Interviewer: What is the target, and where is the site?

Designer: It is an NlpC/P60 domain-containing protein from Pseudomonadota. The site is a helical stretch of aromatic residues and arginines, with neighbouring strands and loops.

Interviewer: The target sequence is: MRALILSEARSWIGTPYHHQMSVKGAGCDCLGLVRGVWRALCGPEPEVLPPYAPDWSERTGIDTLSAAAGRWLVPLEALHARPGDVLLFRYAPNGFARHCAILSEPDRILHAWRGQSVCETALGPFWRRRISGAYAFPQN

The starting antibody Fv is: VH: QVQLVQSGAEVKKPGASVKVSCKASGYNFTDNVINWVRQAPGQGLEWMGEIWPSEDTTYYDEKFQGRVTMTRDTSISTAYMELSRLRSDDTAVYYCARENIFQDAPLDYWGQGTTVTVSS VL: DIQMTQSPSFLSASVGDRVTITCRASQSIGGELAWYQQKPEKAPKRLIYKANSLDSGVPSRFSGSGSGTEFTLTISSLQPEDFATYYCQQFVSQALTFGQGTKLEIK

A model of the two together, with the target as the first chain:
């Protein structure tokens, strides 16, 4: 299962960044990558996500990315995350989750970032200090 | 082409403040962290603190806590470092440097440095 | 705070020599170490990050090694343009710290 997650996620490398999109090779955002892997391995998405603005967590006062992750995925302790698991990141201390990635190796992540395409980058001290949650894809 | 261009040399009296600017180009200014490092004449490098322009979040070294303020203006891709209550031992070259959050690695590009001289 | 100690503080060597500079951390930093070169009246330039990753445009005679608490920068065949001061720096803690520097002079 984890090998299939990583194989699918890596097939998205080079997909251009587009807000709210999830189409391999054409566009995705950080959530769109996770959604794409979900569709490939878990089946139809469990809910139709409403349009979201870049500041939607601030407008609602709710950590909407973390809440969605809790509904779709299986929560786990960040210390126990393994390749194939999803990581959420906060930007500010005590802030809401603002970014997500798929752990690809103990020290690397796969993600989409504004102004970039889907790529694999380092998971080091900067990002590790900002992990706000970890989640596994569900098993059949 | 990533560049960090700093403001010019300054001469100050003890007790004054100095504000050094660092204008970034060649990358998305809000995506990476700006660190400030100083070097007194004939001495080594001393880290002062950092600012992440995306969240306007700062961390200062304990030595400078209460005297240093780091800010930014994202509309002109510029970071600022202000040091107050200057002393003669604040005479140094002050550098801004970029922390590359995608390499998750320190200080890949440096400004040219700003000489600040504090003398009575 | 993580203290970084370099040795030697001063080194004199000839063109063509193999030069080694050592950096020791007061606690384990894994591989989160960078090396910088600073020439007189210039800003520092990063040579190596993550202990052994060579920056683009840096000559292959430069290499880094080590992990945990002990690290080395090696110049395999010293060139005249390598006259500089070299600094190590840890990137584990929120507060970054530099070694005190190693001044390399060419005979």
């Amino acid at each position: 299962m984890r090998a299939l997650i990583l194989s699918e996620a890596r097939s998205w490398i080079g997909t251009p960044y587009h807000h709210q999109m999830s189409v391999k090779g054409a566009g995705c955002d950080c959530l769109g990558l996770v959604r794409g892997v979900w569709r490939a391995l878990c089946g139809p998405e469990p809910e139709v996500l409403p349009p979201y603005a870049p500041d939607w967590s601030e407008r609602t006062g709710i950590d909407t990315l973390s809440a969605a992750a809790g509904r779709w995925l299986v929560p786990l302790e960040a210390l126990h995350a393994r390749p194939g698991d999803v990581l959420l990141f906060r930007y500010a201390p005590n802030g809401f989750a603002r970014h997500c990635a798929i752990l690809s190796e103990p020290d690397r992540i796969l993600h989409a970032w504004r102004g970039q395409s889907v790529c694999e980058t380092a998971l080091g001290p900067f990002w590790r200090r900002r992990i706000s949650g970890a989640y596994a894809f569900p098993q059949n | 082409q990533v560049q960090l261009v700093q403001s010019g040399a300054e001469v100050k009296k003890p007790g004054a403040s100095v504000k050094v600017s660092c204008k970034a180009s060649g990358y998305n200014f809000t995506d990476n962290v700006i660190n400030w490092v100083r070097q007194a004449p004939g001495q080594g490098l001393e880290w002062m603190g950092e600012i992440w322009p995306s969240e306007d979040t700062t961390y200062y070294d304990e030595k400078f806590q209460g005297r240093v303020t780091m800010t930014r203006d994202t509309s002109i891709s510029t970071a600022y470092m202000e040091l107050s209550r200057l002393r003669s031992d604040d005479t140094a070259v002050y550098y801004c440097a970029r922390e590359n959050i995608f390499q998750d690695a320190p200080l890949d590009y440096w400004g040219q440095g700003t000489t600040v001289t504090v003398s009575s | 705070d993580i203290q970084m100690t370099q040795s030697p503080s001063f080194l004199s060597a000839s063109v063509g020599d193999r030069v080694t500079i050592t950096c020791r951390a007061s606690q384990s930093i894994g591989g989160e170490l960078a090396w910088y070169q600073q020439k007189p009246e210039k800003a520092p330039k990063r040579l190596i990050y993550k202990a052994n990753s060579l920056d683009s445009g840096v000559p292959s005679r430069f290499s880094g090694s080590g992990s945990g608490t002990e690290f080395t920068l090696t110049i395999s065949s010293l060139q005249p343009e390598d006259f500089a001061t070299y600094y190590c720096q840890q990137f584990v803690s929120q507060a970054l710290t530099f070694g005190q520097g190693t001044k390399l002079e060419i005979k």

Designer: All structures and binding effects here come from computation, not measurement. Binder residues carry H: or L: for the heavy or light chain, each numbered sequentially; target residues have no prefix. Each step is compared with the parent sequence, the best design so far.

Interviewer: With H:phenylalanine 102 to valine, does the binder hold on as well as before?

Designer: About as well, by prediction, so the parent stays. Packing on Trp113 gives way to packing on Thr121 and a backbone hydrogen bond with Ala122, apparently an even trade.

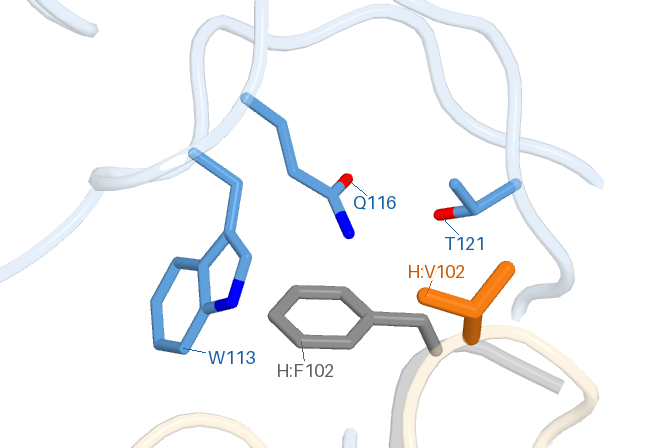
H:phenylalanine 102 to valine, old side chain gray and new orange, with the target's Trp113, Gln116 and Thr121 in blue. Dashes in these pictures mark polar contacts in a single prediction; the description keeps to bonds found in a majority of the models.

Interviewer: Do H:isoleucine 101 to leucine, H:aspartate 104 to glutamate and L:phenylalanine 91 to tyrosine leave binding intact?

Designer: No, predicted binding is severely impaired. In the parent, H:Ile101 lies against Trp113, Phe126 and Trp127, while H:Asp104 hydrogen-bonds to the backbone of Gly124, Phe126 and Trp127. Reshaping them may spoil that fit, but the variant cannot be placed reliably.

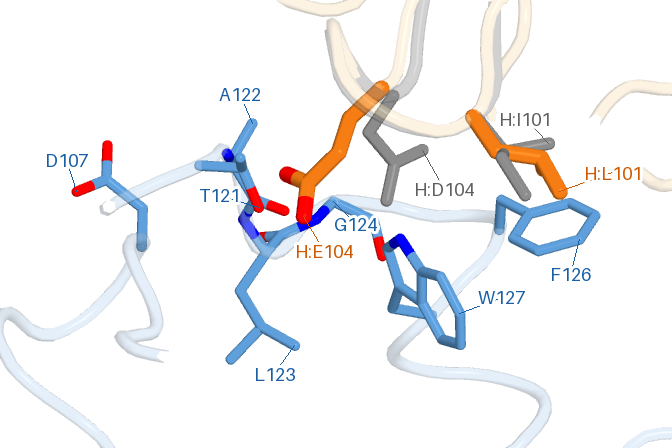
H:aspartate 104 to glutamate and H:isoleucine 101 to leucine, overlaid on the earlier pose near Gly124, Phe126 and Trp127.

Interviewer: Would L:glutamine 94 to methionine be a gain or a loss?

Designer: A predicted gain, and it becomes the parent. Glutamine only grazes Arg129; flexible, nonpolar methionine rests on Pro93, Arg129 and Arg130, probably along their hydrocarbon portions. The binder shifts, adding salt bridges from H:Glu50 to Arg130 and H:Glu55 to Arg114.

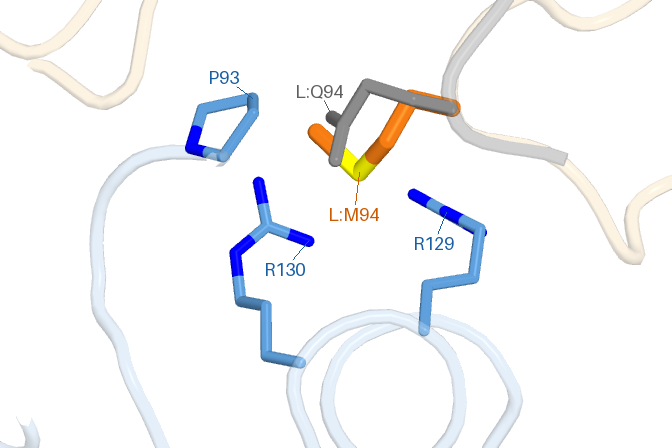
L:glutamine 94 to methionine near Pro93, Arg129 and Arg130, with the old binder overlaid on the new pose.

Interviewer: Is it worth combining H:glutamate 55 to valine, H:isoleucine 101 to proline, H:phenylalanine 102 to asparagine and H:aspartate 104 to glutamate?

Designer: Probably not; binding is predicted to fall. The Arg114 salt bridge disappears, and H:Glu104 approaches the similarly negative Asp107. Either could hurt, though no substitution is isolated.

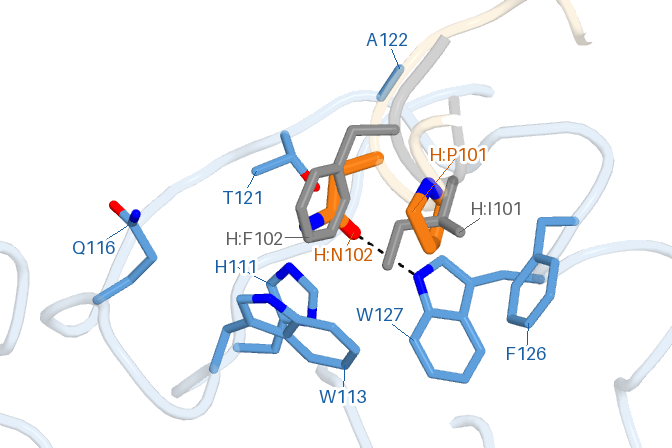
H:phenylalanine 102 to asparagine and H:isoleucine 101 to proline near Thr121, Phe126 and Trp127.

Interviewer: Would skipping H:isoleucine 101 to valine mean missing a better binder?

Designer: No, modelled binding declines. The shorter side chain keeps Phe126 but no longer reaches Trp113, and hydrogen bonds from H:Asp31 to Trp113 and H:Ser54 to Arg114 vanish. In this parent, that edge seems to loosen.

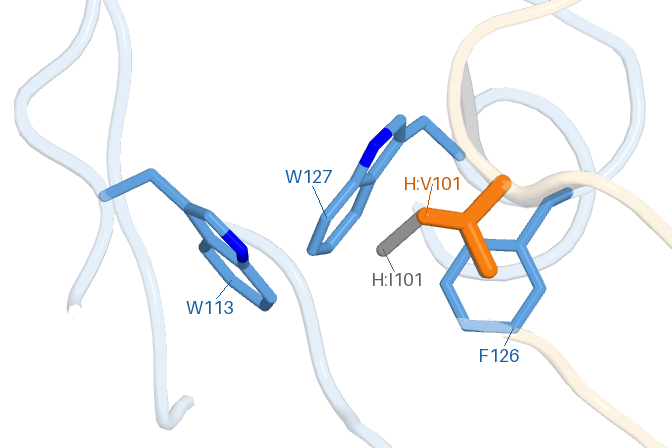
H:isoleucine 101 to valine beside Trp113, Phe126 and Trp127.

Interviewer: Do H:aspartate 31 to glutamate, H:tyrosine 59 to serine and L:valine 92 to tryptophan reduce affinity?

Designer: No, computed affinity is about level, and the parent stands. L:Trp92 adds packing and a backbone hydrogen bond with Arg128, perhaps offsetting the Trp113 hydrogen bond that H:Glu31 loses. H:Ser59 still meets Pro93.

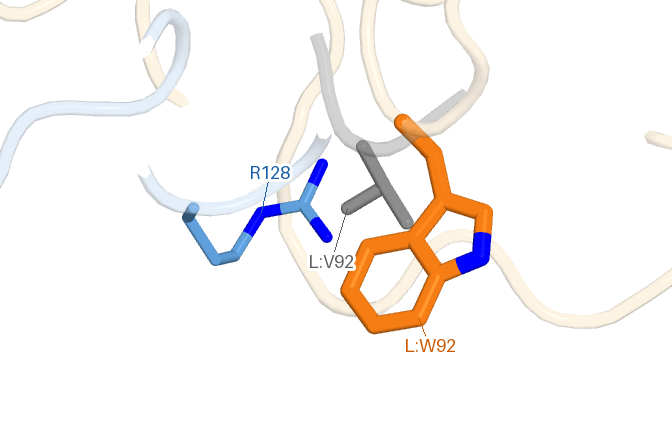
L:valine 92 to tryptophan beside Arg128.

Interviewer: With H:glutamate 55 to glutamine, H:glutamate 99 to asparagine and L:serine 93 to glutamate, does it hold on as well?

Designer: No, it is predicted to hold on far less well. The neutral amides give up salt bridges to Arg114 and Arg129, while L:Glu93 offers Arg129 only a backbone hydrogen bond. Where an acid sits appears to matter.

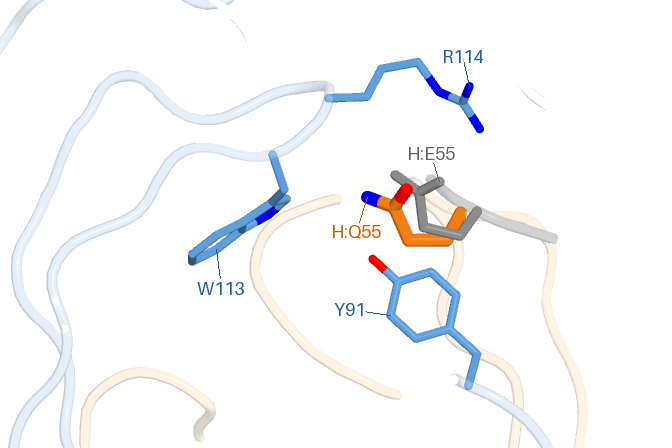
H:glutamate 55 to glutamine near Tyr91, Trp113 and Arg114, with the old binder overlaid on the new pose.

Interviewer: Does binding stay intact with H:aspartate 31 to glycine, H:serine 54 to aspartate and H:tyrosine 59 to arginine?

Designer: No, it is expected to weaken, despite a salt bridge from H:Asp54 to Arg114. A ring resting on Pro93 becomes a positive charge near Arg129 and Arg130, a likely repulsion, and L:Met94 loses its packing on Arg130.

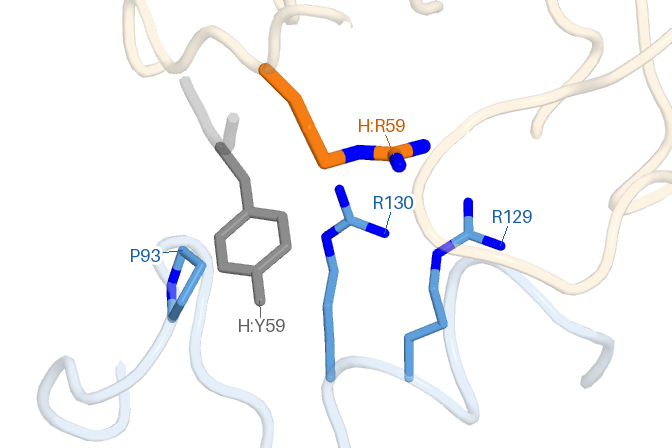
H:tyrosine 59 to arginine near Pro93, Arg129 and Arg130.

Interviewer: Gain or loss for H:threonine 57 to valine, L:glutamate 32 to alanine and L:serine 93 to glutamate?

Designer: A predicted loss. H:Val57 trades Ala92 for Tyr91 and Arg98, and L:Glu93 merely brushes Arg129. L:Ala32 meets Pro125 but forfeits the Arg128 salt bridge. With contacts also gained elsewhere, the cause is unclear.

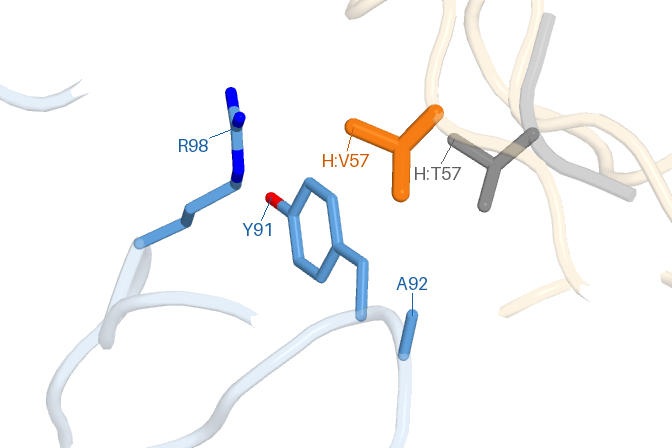
H:threonine 57 to valine near Tyr91, Ala92 and Arg98.

Interviewer: Is L:valine 92 to isoleucine worth it?

Designer: Not for binding; no real change is expected, so valine stays. Both side chains only skim Arg129, leaving the extra carbon little to do.

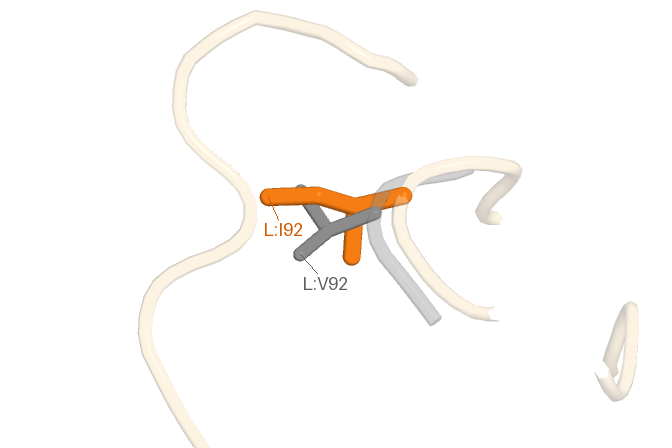
A close view of L:valine 92 to isoleucine.

Interviewer: Would I miss a better binder by passing over H:valine 33 to phenylalanine, H:threonine 57 to methionine, H:aspartate 104 to leucine and L:glutamate 32 to valine?

Designer: No, computed binding drops sharply. Each new side chain finds packing, but the Arg128 salt bridge goes and H:Trp52 comes off Phe126. Bulky H:Phe33 may crowd that spot, though the effects cannot be separated.

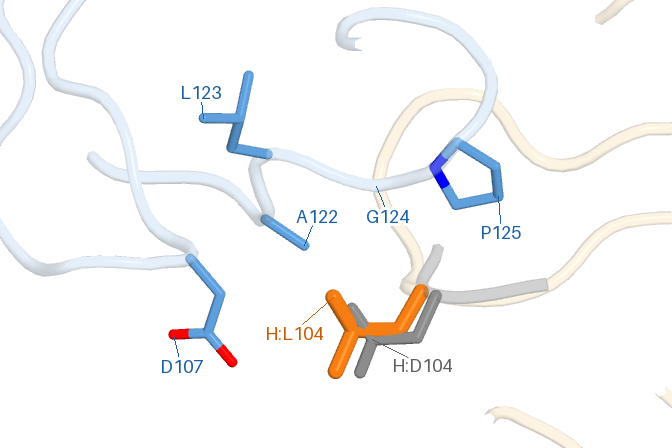
H:aspartate 104 to leucine near the target's Asp107, Ala122 and Gly124.

Interviewer: Do H:tryptophan 52 to isoleucine, H:isoleucine 101 to valine and H:phenylalanine 102 to asparagine reduce affinity?

Designer: No, they raise predicted affinity, and all enter the parent sequence. H:Ile52 keeps Tyr91, Trp113 and Phe126 with less bulk. H:Asn102 leaves His111 and Trp113 but bonds backbone to backbone with Ala122, and H:Asp104 gains a salt bridge to Arg128. H:Val101, unfavorable alone, now reaches Trp113, suggesting that its fit depends on its neighbours.

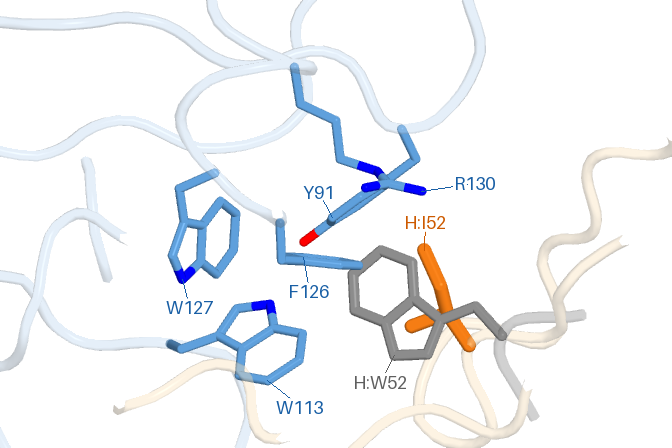
H:tryptophan 52 to isoleucine among Tyr91, Trp113 and Phe126.

Interviewer: Does the H:valine 33 to lysine variant hold on as well as before?

Designer: No, far less well in the prediction. Lysine still touches Phe126 but brings positive charge beside Arg129 and Arg130, and H:Glu50 loses its salt bridge to Arg129. Repulsion is the likely cause.

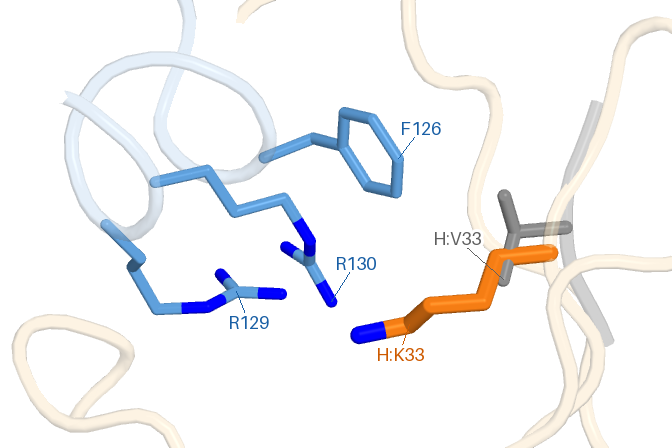
H:valine 33 to lysine near Phe126, Arg129 and Arg130.

Interviewer: Do H:valine 33 to alanine, H:serine 54 to leucine, H:alanine 105 to proline and L:glutamate 32 to tryptophan leave binding intact?

Designer: Yes, predicted binding improves, and all are kept. Where serine hardly reached, H:Leu54 lies against Trp113 and Arg114, with a backbone hydrogen bond to the latter. L:Trp32 exchanges the Arg128 salt bridge for packing on Pro125 and Arg128. H:Ala33 only grazes Phe126, and H:Pro105 makes no lasting contact. Broader nonpolar coverage may explain the group's gain.

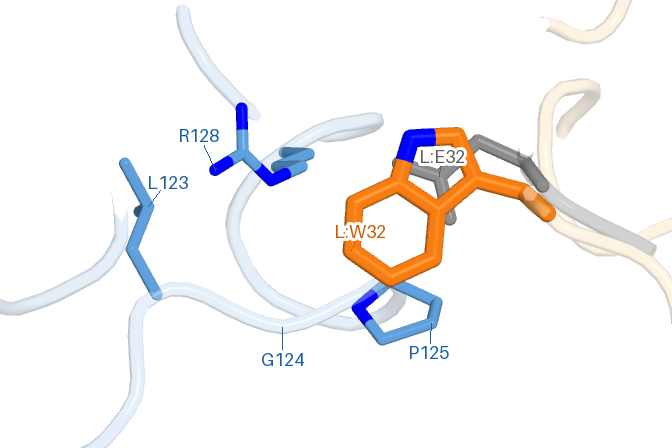
L:glutamate 32 to tryptophan beside Pro125 and Arg128.

Interviewer: Would H:glutamate 55 to proline, H:asparagine 102 to histidine and H:leucine 107 to methionine be a gain or a loss?

Designer: A modelled loss. Proline removes the Arg114 salt bridge, and neighbouring H:Leu54 loses its Trp113 packing and Arg114 hydrogen bond. H:His102 reaches Trp113 but gives up hydrogen bonds to Thr121 and Trp127. These losses probably matter more than H:Met107, which has no stable target contact.

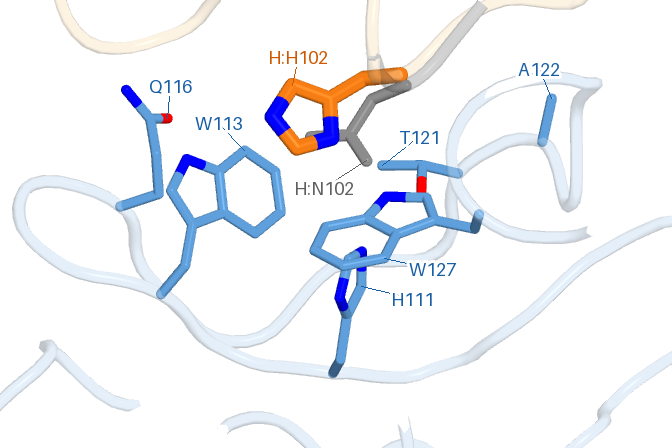
H:asparagine 102 to histidine near Trp113, Thr121 and Trp127.

Interviewer: Which design is best overall?

Designer: The parent from step fourteen, which also carries the substitutions from steps three and twelve. It is predicted to bind far better than the start: VH: QVQLVQSGAEVKKPGASVKVSCKASGYNFTDNAINWVRQAPGQGLEWMGEIIPLEDTTYYDEKFQGRVTMTRDTSISTAYMELSRLRSDDTAVYYCARENVNQDPPLDYWGQGTTVTVSS VL: DIQMTQSPSFLSASVGDRVTITCRASQSIGGWLAWYQQKPEKAPKRLIYKANSLDSGVPSRFSGSGSGTEFTLTISSLQPEDFATYYCQQFVSMALTFGQGTKLEIK

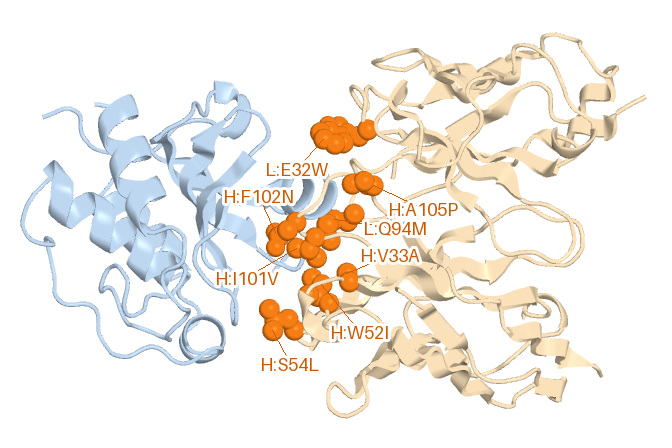
The final complex, target pale blue and binder pale orange, with side chains that differ from the start as orange spheres.

Interviewer: What does this target want from a binder?

Designer: The predictions favor compact nonpolar side chains on its aromatic patch: H:Ile52 on Tyr91 and Phe126, and H:Val101 on Trp113, Phe126 and Trp127. These come as a set with H:Asn102, which hydrogen-bonds to Thr121, Ala122 and Trp127.

Around the arginines, they favor both charge and packing. H:Glu50, H:Glu55 and H:Glu99 supply salt bridges, while H:Leu54, L:Trp32 and L:Met94 supply nonpolar surface. Only the methionine's benefit is shown on its own.

They disfavor positive charge near Arg129 and Arg130, most clearly at H:33 and probably at H:59. Replacing H:Glu55, H:Glu99 or H:Asp104 also looks risky, though that evidence comes entirely from combined substitutions.